# Minibinder substitutions against a Roseobacteraceae addiction module antidote protein

The target is an addiction module antidote protein from Roseobacteraceae, possibly a single domain of it.

Target sequence: MRLPNSNDILSIAPDAVGDFIMQHASEKTLSRLVKGLNEDLLEGDETASAMAERALGHLGLMVRG

Starting binder sequence: SKQQINNLAKIFRILGDKFEKDKDKIKERYKEAGEEKKFEKDEKKFKELGAIGKDEKALEKYAKKVSTRKIISIIASLLEVIDN

Here is the predicted structure of the unmutated complex.
Amino acid sequence: MRLPNSNDILSIAPDAVGDFIMQHASEKTLSRLVKGLNEDLLEGDETASAMAERALGHLGLMVRG
Amino acid sequence: SKQQINNLAKIFRILGDKFEKDKDKIKERYKEAGEEKKFEKDEKKFKELGAIGKDEKALEKYAKKVSTRKIISIIASLLEVIDN
């Protein structure tokens, strides 16, 4: 079973992200997904880290303001 | 952005709602691990974030005060509790 990566998350339309979050919470996979993105952010190369940062932002975990 | 705040609010509400739904099971897992005092600390966090997720003004204030890295860390830790 393969979790969505940063690219998969970034391809989600903004108005569909809420349903995506609910789906992964329902499947009990949301923690693994967030942990994987955080690992890419902190330990990935420049491209992987930048993509993970954008994906976390898309999910609401990096609020600018 | 407004969409980012709405998504964060949803995650916080999920944390609070799932914790309250499964509270007895979660408490038992902490007891089996000998961590009842940690359960009390984590229960406070679940309830706090759940309440914040229902109040847009409180959430915006929280997001400004708490660093992004800390938010991710807290959410990842609490999601692990309810996802198991």
């Amino acid at each position: 079973m393969r979790l969505p990566n940063s690219n998969d998350i970034l391809s989600i339309a903004p108005d569909a992200v809420g349903d995506f979050i609910m789906q992964h919470a329902s499947e009990k996979t949301l923690s693994r997904l967030v942990k994987g993105l955080n690992e890419d952010l902190l330990e990935g190369d420049e491209t992987a880290s930048a993509m993970a940062e954008r994906a976390l932002g898309h999910l609401g975990l990096m609020v600018r303001g | 952005s407004k969409q980012q705040i709405n998504n964060l609010a949803k995650i916080f509400r999920i944390l609070g709602d799932k914790f309250e739904k499964d509270k007895d099971k979660i408490k038992e897992r902490y007891k089996e691990a000998g961590e009842e005092k940690k359960f009390e600390k984590d229960e406070k966090k679940f309830k706090e974030l759940g309440a914040i997720g229902k109040d847009e003004k409180a959430l915006e204030k929280y997001a400004k005060k708490v660093s992004t890295r800390k938010i991710i860390s807290i959410i990842a830790s609490l999601l692990e509790v309810i996802d198991n």

All structures and outcomes here are computational predictions, and none comes from an assay.

## Helices 3 and 4 and the start of helix 1

The first candidate combines Q4I and L8K in binder helix 1 with D83V in helix 4, and is predicted to destabilize the complex severely. In the starting design, Gln4 hydrogen bonds to the backbone of target Gly57 and Met62, Leu8 rests on target Gly60, and Asp83 hydrogen bonds to target Leu30 and Ser31. The variant cannot be placed reliably on the target. Removing two hydrogen-bonding side chains and putting a charge at a packing position could each do harm, but their effects cannot be separated. The starting design remains the baseline.

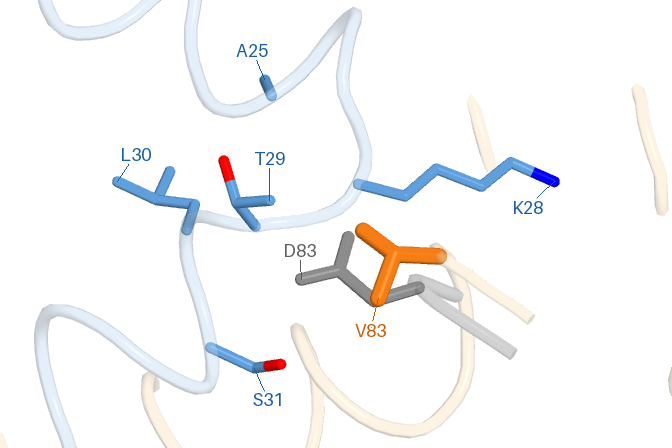
D83V, with the variant laid onto the starting pose, showing the old side chain in gray, the new one in orange, and target residues including Lys28, Leu30 and Ser31 in blue. Throughout, dashed lines are the polar contacts of just the one model drawn; some don't hold up in repeat predictions, and the text doesn't count them.

With A63V, in helix 3, predicted affinity is higher. Binder Ala63 lies against the target's Val63, which happens to share its number. The new valine is larger and more hydrophobic, yet it only grazes that residue, so the contacts do not explain the gain. A63V joins the baseline.

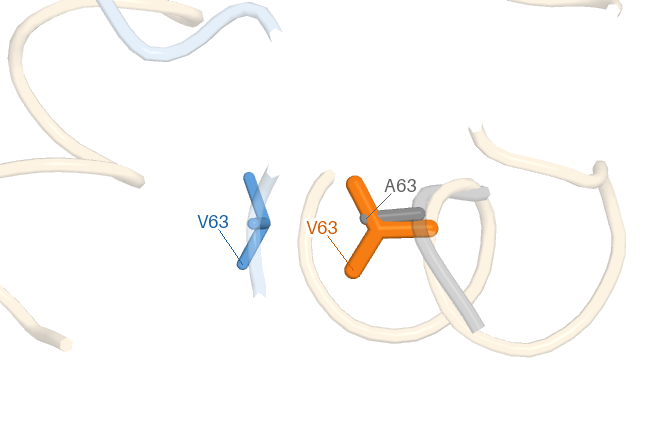
Binder substitution A63V beside the target's Val63.

R69K, in helix 4, makes the modelled interaction weaker. Arg69 leans on target Leu42, whereas lysine finds no lasting contact, although binder Leu79 picks up target Val34. Both side chains are positive, so the loss may reflect arginine's longer reach and its flat guanidinium group, which can lie against a nonpolar surface. Arg69 stays.

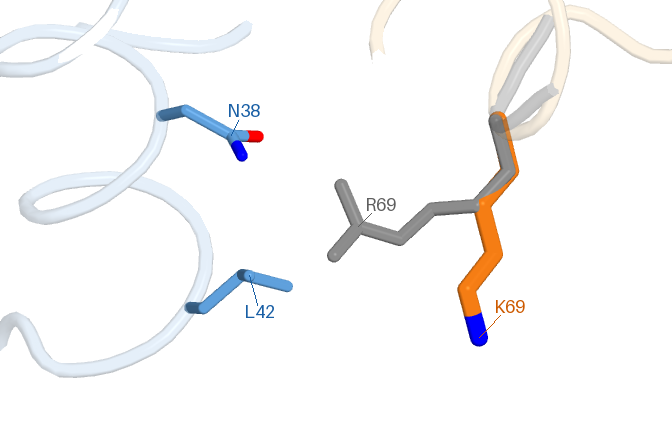
R69K with target Asn38 and Leu42.

Q3F, I75W and L79K together lower predicted affinity sharply. In the baseline, Gln3 of helix 1 touches target Pro14, while in helix 4 Ile75 meets target Leu61 and Leu79 covers target Leu30 and Ser31. No dependable binding arrangement emerges for the variant. Tryptophan may be too bulky beside Leu61, and a charged lysine may suit Leu30 poorly, but no single substitution can be blamed. None is kept.

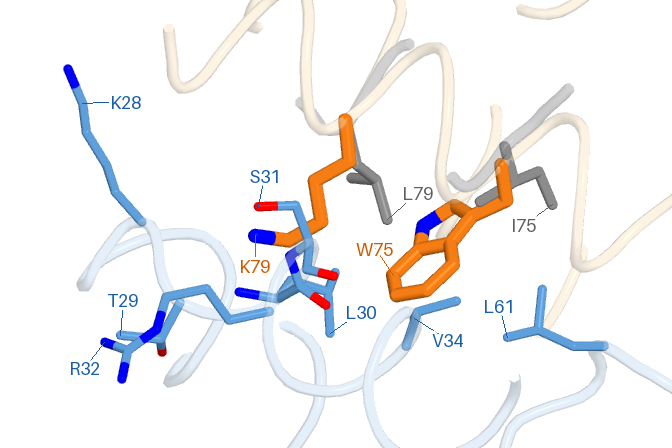
L79K and I75W, with the variant superimposed on the baseline pose, near target Leu30, Ser31, Val34 and Leu61.

## The target-facing sides of helices 1 and 4

K10L is predicted to stabilize the complex. Lys10, in helix 1, lies across target Gly18, Ile21 and Met22, and leucine covers the same residues. This patch offers no partner for a positive charge, so a wholly hydrophobic side chain probably matches it better. Elsewhere, binder Ser1 gains a backbone-to-backbone hydrogen bond with target Arg64, and binder Ile14 loses touch with target Met22. K10L is carried forward alongside A63V.

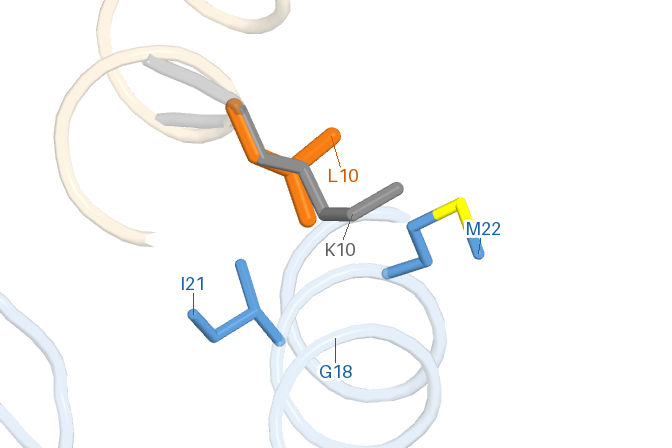
K10L against target Gly18, Ile21 and Met22.

The next candidate carries K25D, L79Y and D83M, and the modelled interaction gets much weaker. Lys25, in helix 1, has no persistent target contact. Leu79, however, sits against target Leu30, Ser31 and Val34, and Asp83 makes hydrogen bonds that methionine is ill equipped to replace. The two helix 4 substitutions are therefore the likelier causes, though the variant's placement is too uncertain to show its contacts. The baseline is unchanged.

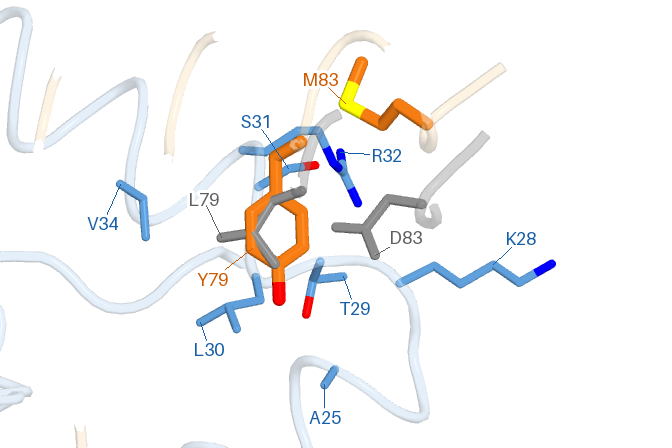
D83M and L79Y with target residues including Lys28, Leu30, Ser31 and Val34.

I5L leaves predicted affinity about the same. Near the start of helix 1, isoleucine and leucine both rest on target Val63. The two are equal in size and differ in branching, which this contact appears to tolerate. The baseline keeps Ile5.

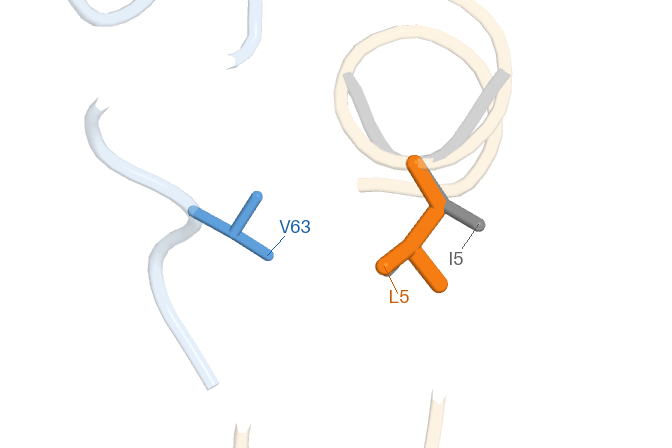
I5L next to target Val63.

A76T, in helix 4, is predicted neither to stabilize nor to destabilize the complex appreciably. Ala76 just brushes target Val34, and threonine makes similarly faint contact with target Val34 and Lys35. Binder Ile14 also regains target Met22. The added methyl and hydroxyl groups seem to bring little useful packing, and the substitution is not adopted.

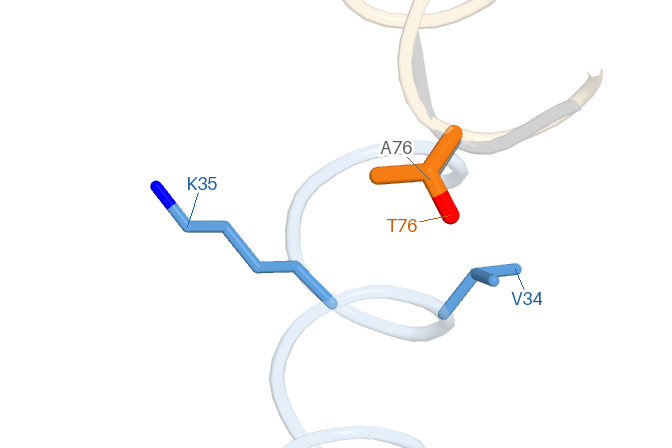
A76T facing target Val34 and Lys35.

## The C-terminal stretch of helix 4

Predicted affinity is lower with I82Q. Isoleucine and glutamine both only skim target Lys28, so direct contact does not account for the drop. Farther away, binder Lys18 loses target Ala25, while binder Ile14 and Arg69 gain target Met22 and Leu42, respectively. One possibility is that the hydrophobic isoleucine helps position the binder's own helices. Ile82 is retained.

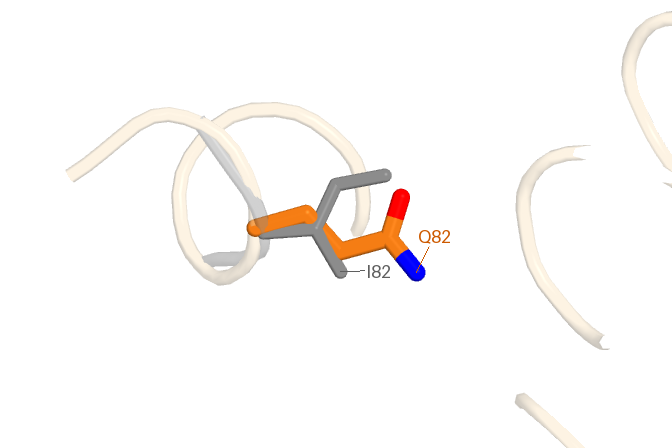
I82Q on the binder, with no target residue near enough to be drawn.

Combining Q4V, L79H and D83E is predicted to destabilize the complex greatly. The variant has no trustworthy pose, so only the old contacts can guide interpretation. Valine cannot reproduce the side-chain hydrogen bonds from Gln4 to the backbone of target Gly57, Met62 and Arg64. Histidine puts a polar ring where Leu79 meets target Leu30 and Val34, and glutamate lengthens the acidic side chain that bonds to target Ser31. The combination is set aside.

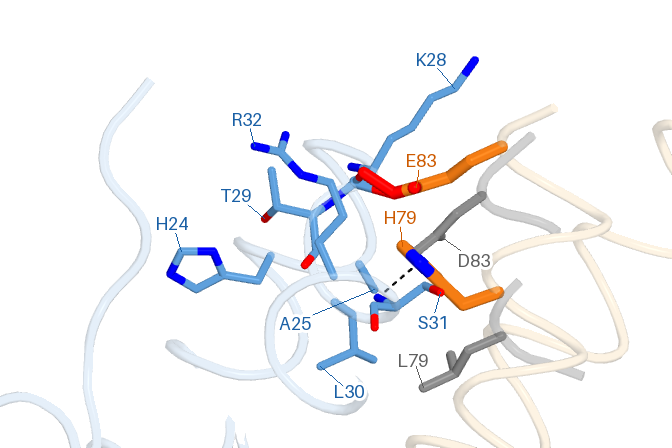
L79H and D83E near target Lys28, Thr29, Leu30 and Ser31.

With D83E alone, the modelled interaction is about as strong as the baseline's. Glutamate keeps the hydrogen bonds to the backbone of target Leu30 and Ser31. It gives up the bond to the Ser31 side chain and adds packing against target Thr29 and Leu30. A carboxylate of either length thus seems to serve, which points to Q4V, L79H or a combined effect as the source of the previous candidate's loss. Asp83 stays.

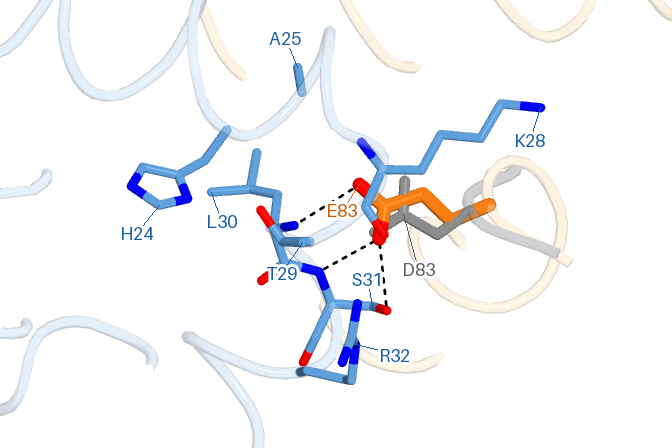
D83E alongside target His24, Ala25 and the stretch from Lys28 to Arg32.

L79S weakens the modelled interaction. Serine still touches target Leu30 and Ser31 but does not reach Val34, and binder Asp83 loses its hydrogen bond to the Ser31 side chain. New contacts from binder Ile14 to target Met22 and from binder Ala76 to target Lys35 do not make up the difference. A small polar residue probably covers this largely hydrophobic surface less well than leucine, which remains in the baseline.

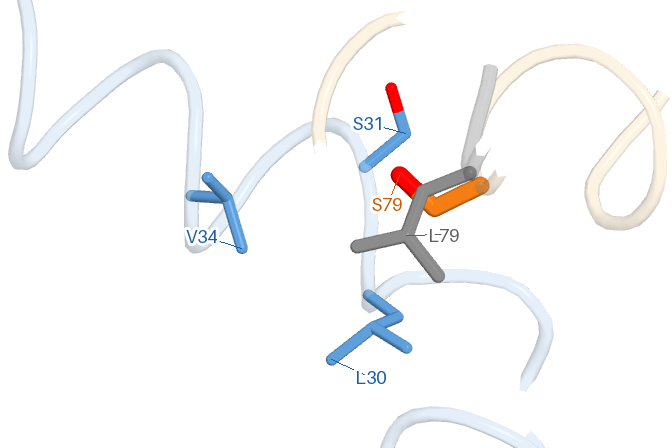
L79S opposite target Leu30, Ser31 and Val34.

## The body of helix 4 and the tip of helix 1

A candidate with T68S, I75V and A76V, all in helix 4, has higher predicted affinity. Ser68 and Val75 are each one carbon smaller than the residues they replace and keep their contacts with target Met62 and Leu61, respectively. Val76 settles against target Val34 and Lys35, where alanine hardly reached Val34. Binder Ile72 trades target Met62 for Leu56, and the backbone bond between binder Ser1 and target Arg64 disappears.

Fuller nonpolar packing at position 76 is a plausible contributor, and would fit the neutral result for threonine, which is similar in shape but more polar. None of the three substitutions is tested alone, however, so the gain belongs to the set. All three enter the baseline.

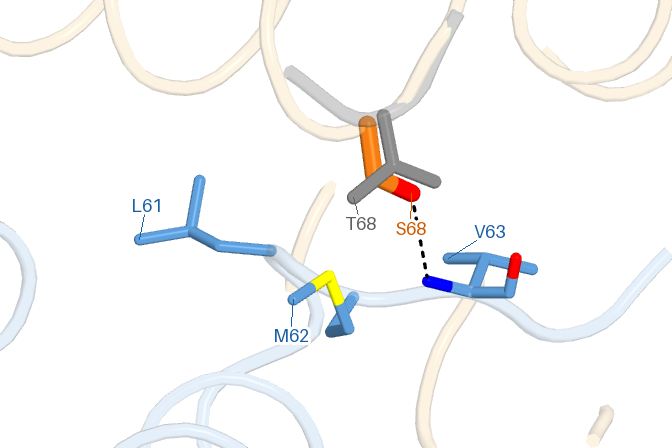
T68S beside target Leu61, Met62 and Val63.

Q3M makes little difference to predicted affinity. Gln3 lies against target Pro14 and hydrogen bonds to its backbone, while methionine keeps only the packing. The bond may contribute little at this edge of the interface, or methionine's nonpolar surface may compensate for it. Gln3 is kept.

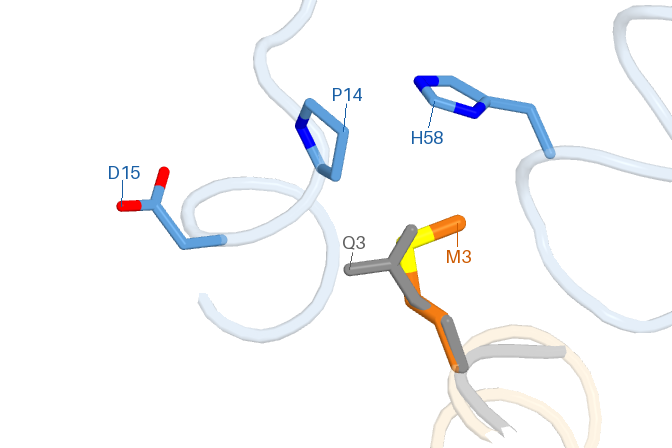
Q3M with target Pro14, Asp15 and His58.

The modelled interaction is essentially unchanged by S68F. Phenylalanine contacts target Met62 just as serine does, and binder Ser1 and Gln4 gain hydrogen bonds to the backbone of target Arg64 without a net benefit. Tolerance of such different sizes suggests that there is open space around position 68. The baseline retains Ser68.

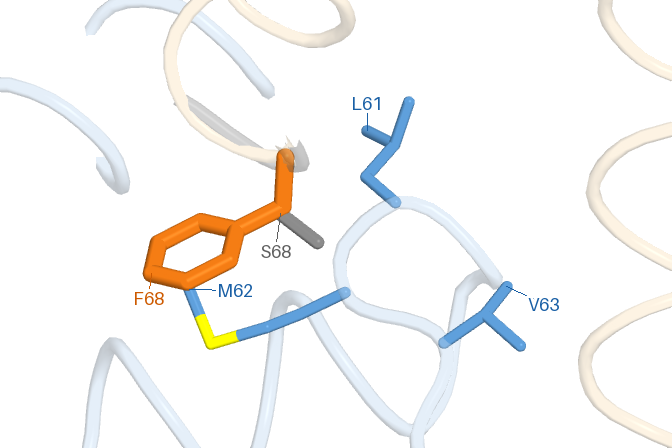
S68F near target Leu61, Met62 and Val63.

L79V is predicted to destabilize the complex strongly. Valine touches target Leu30 and Ser31, as leucine does in this baseline, while binder Ile72 loses target Leu56. These modest changes do not explain the size of the drop. Valine is shorter, branches next to the backbone and is less favorable in a helix. Taken with the serine result, this suggests that position 79 depends on leucine's reach and shape as well as its hydrophobicity. Leu79 stays.

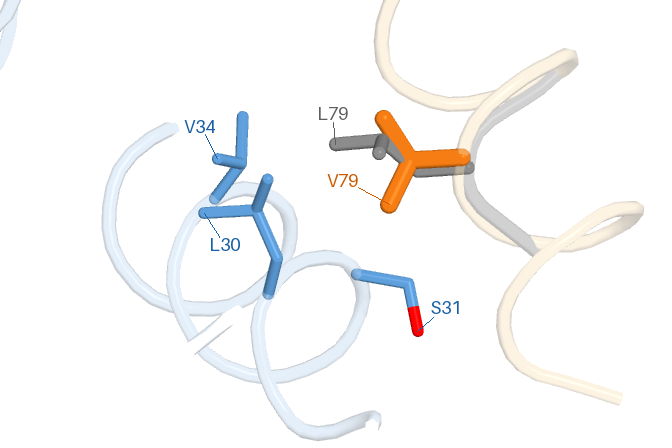
L79V against target Leu30, Ser31 and Val34.

## The whole interface

The best design of the series carries K10L, A63V, T68S, I75V and A76V. Its predicted affinity is far higher than that of the starting design, and its interface is modelled with confidence.

Final binder sequence: SKQQINNLALIFRILGDKFEKDKDKIKERYKEAGEEKKFEKDEKKFKELGAIGKDEKALEKYVKKVSSRKIISIVVSLLEVIDN

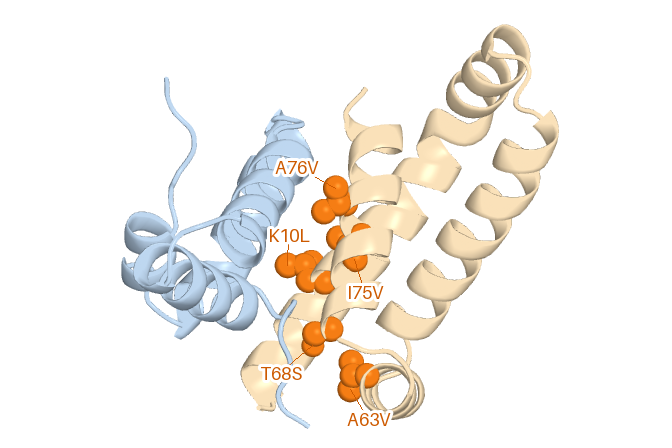
The final complex, with the target in pale blue, the binder in pale orange and the side chains that differ from the start as orange spheres.

Against this target, the predictions favor two helices with hydrophobic contact faces, flanked by polar side chains that bond to the target's backbone. On helix 1, they prefer leucine to lysine at position 10, over target Gly18, Ile21 and Met22. Binder Leu8 and Ile11 continue the nonpolar surface toward target Gly60 and Leu61. Binder Gln4 and Asn7 supply amides that bond to the backbone of target Gly57, His58 and Met62, although neither is tested alone.

On helix 4, the clearest preference is for leucine at position 79, against target Leu30 and Ser31. Serine and valine each lower predicted affinity there, and lysine, tyrosine and histidine appear only in combinations that fare far worse. Position 83 accepts either aspartate or glutamate to bond with the nearby target backbone. Binder Ser68, Val75 and Val76 are favored as a set, with Ile72 lying against target Leu56 and Leu61, and Glu80 forming a salt bridge with target Lys35. The predictions also prefer binder Val63, Arg69 and Ile82 to the alternatives tried, despite their light or intermittent contacts.

Binder positions 3, 5 and 68 tolerate the substitutions tried. The changes to avoid are shortening Leu79, returning lysine to position 10, making Ile82 polar, and replacing several of the main packing or hydrogen-bonding side chains with dissimilar ones at once.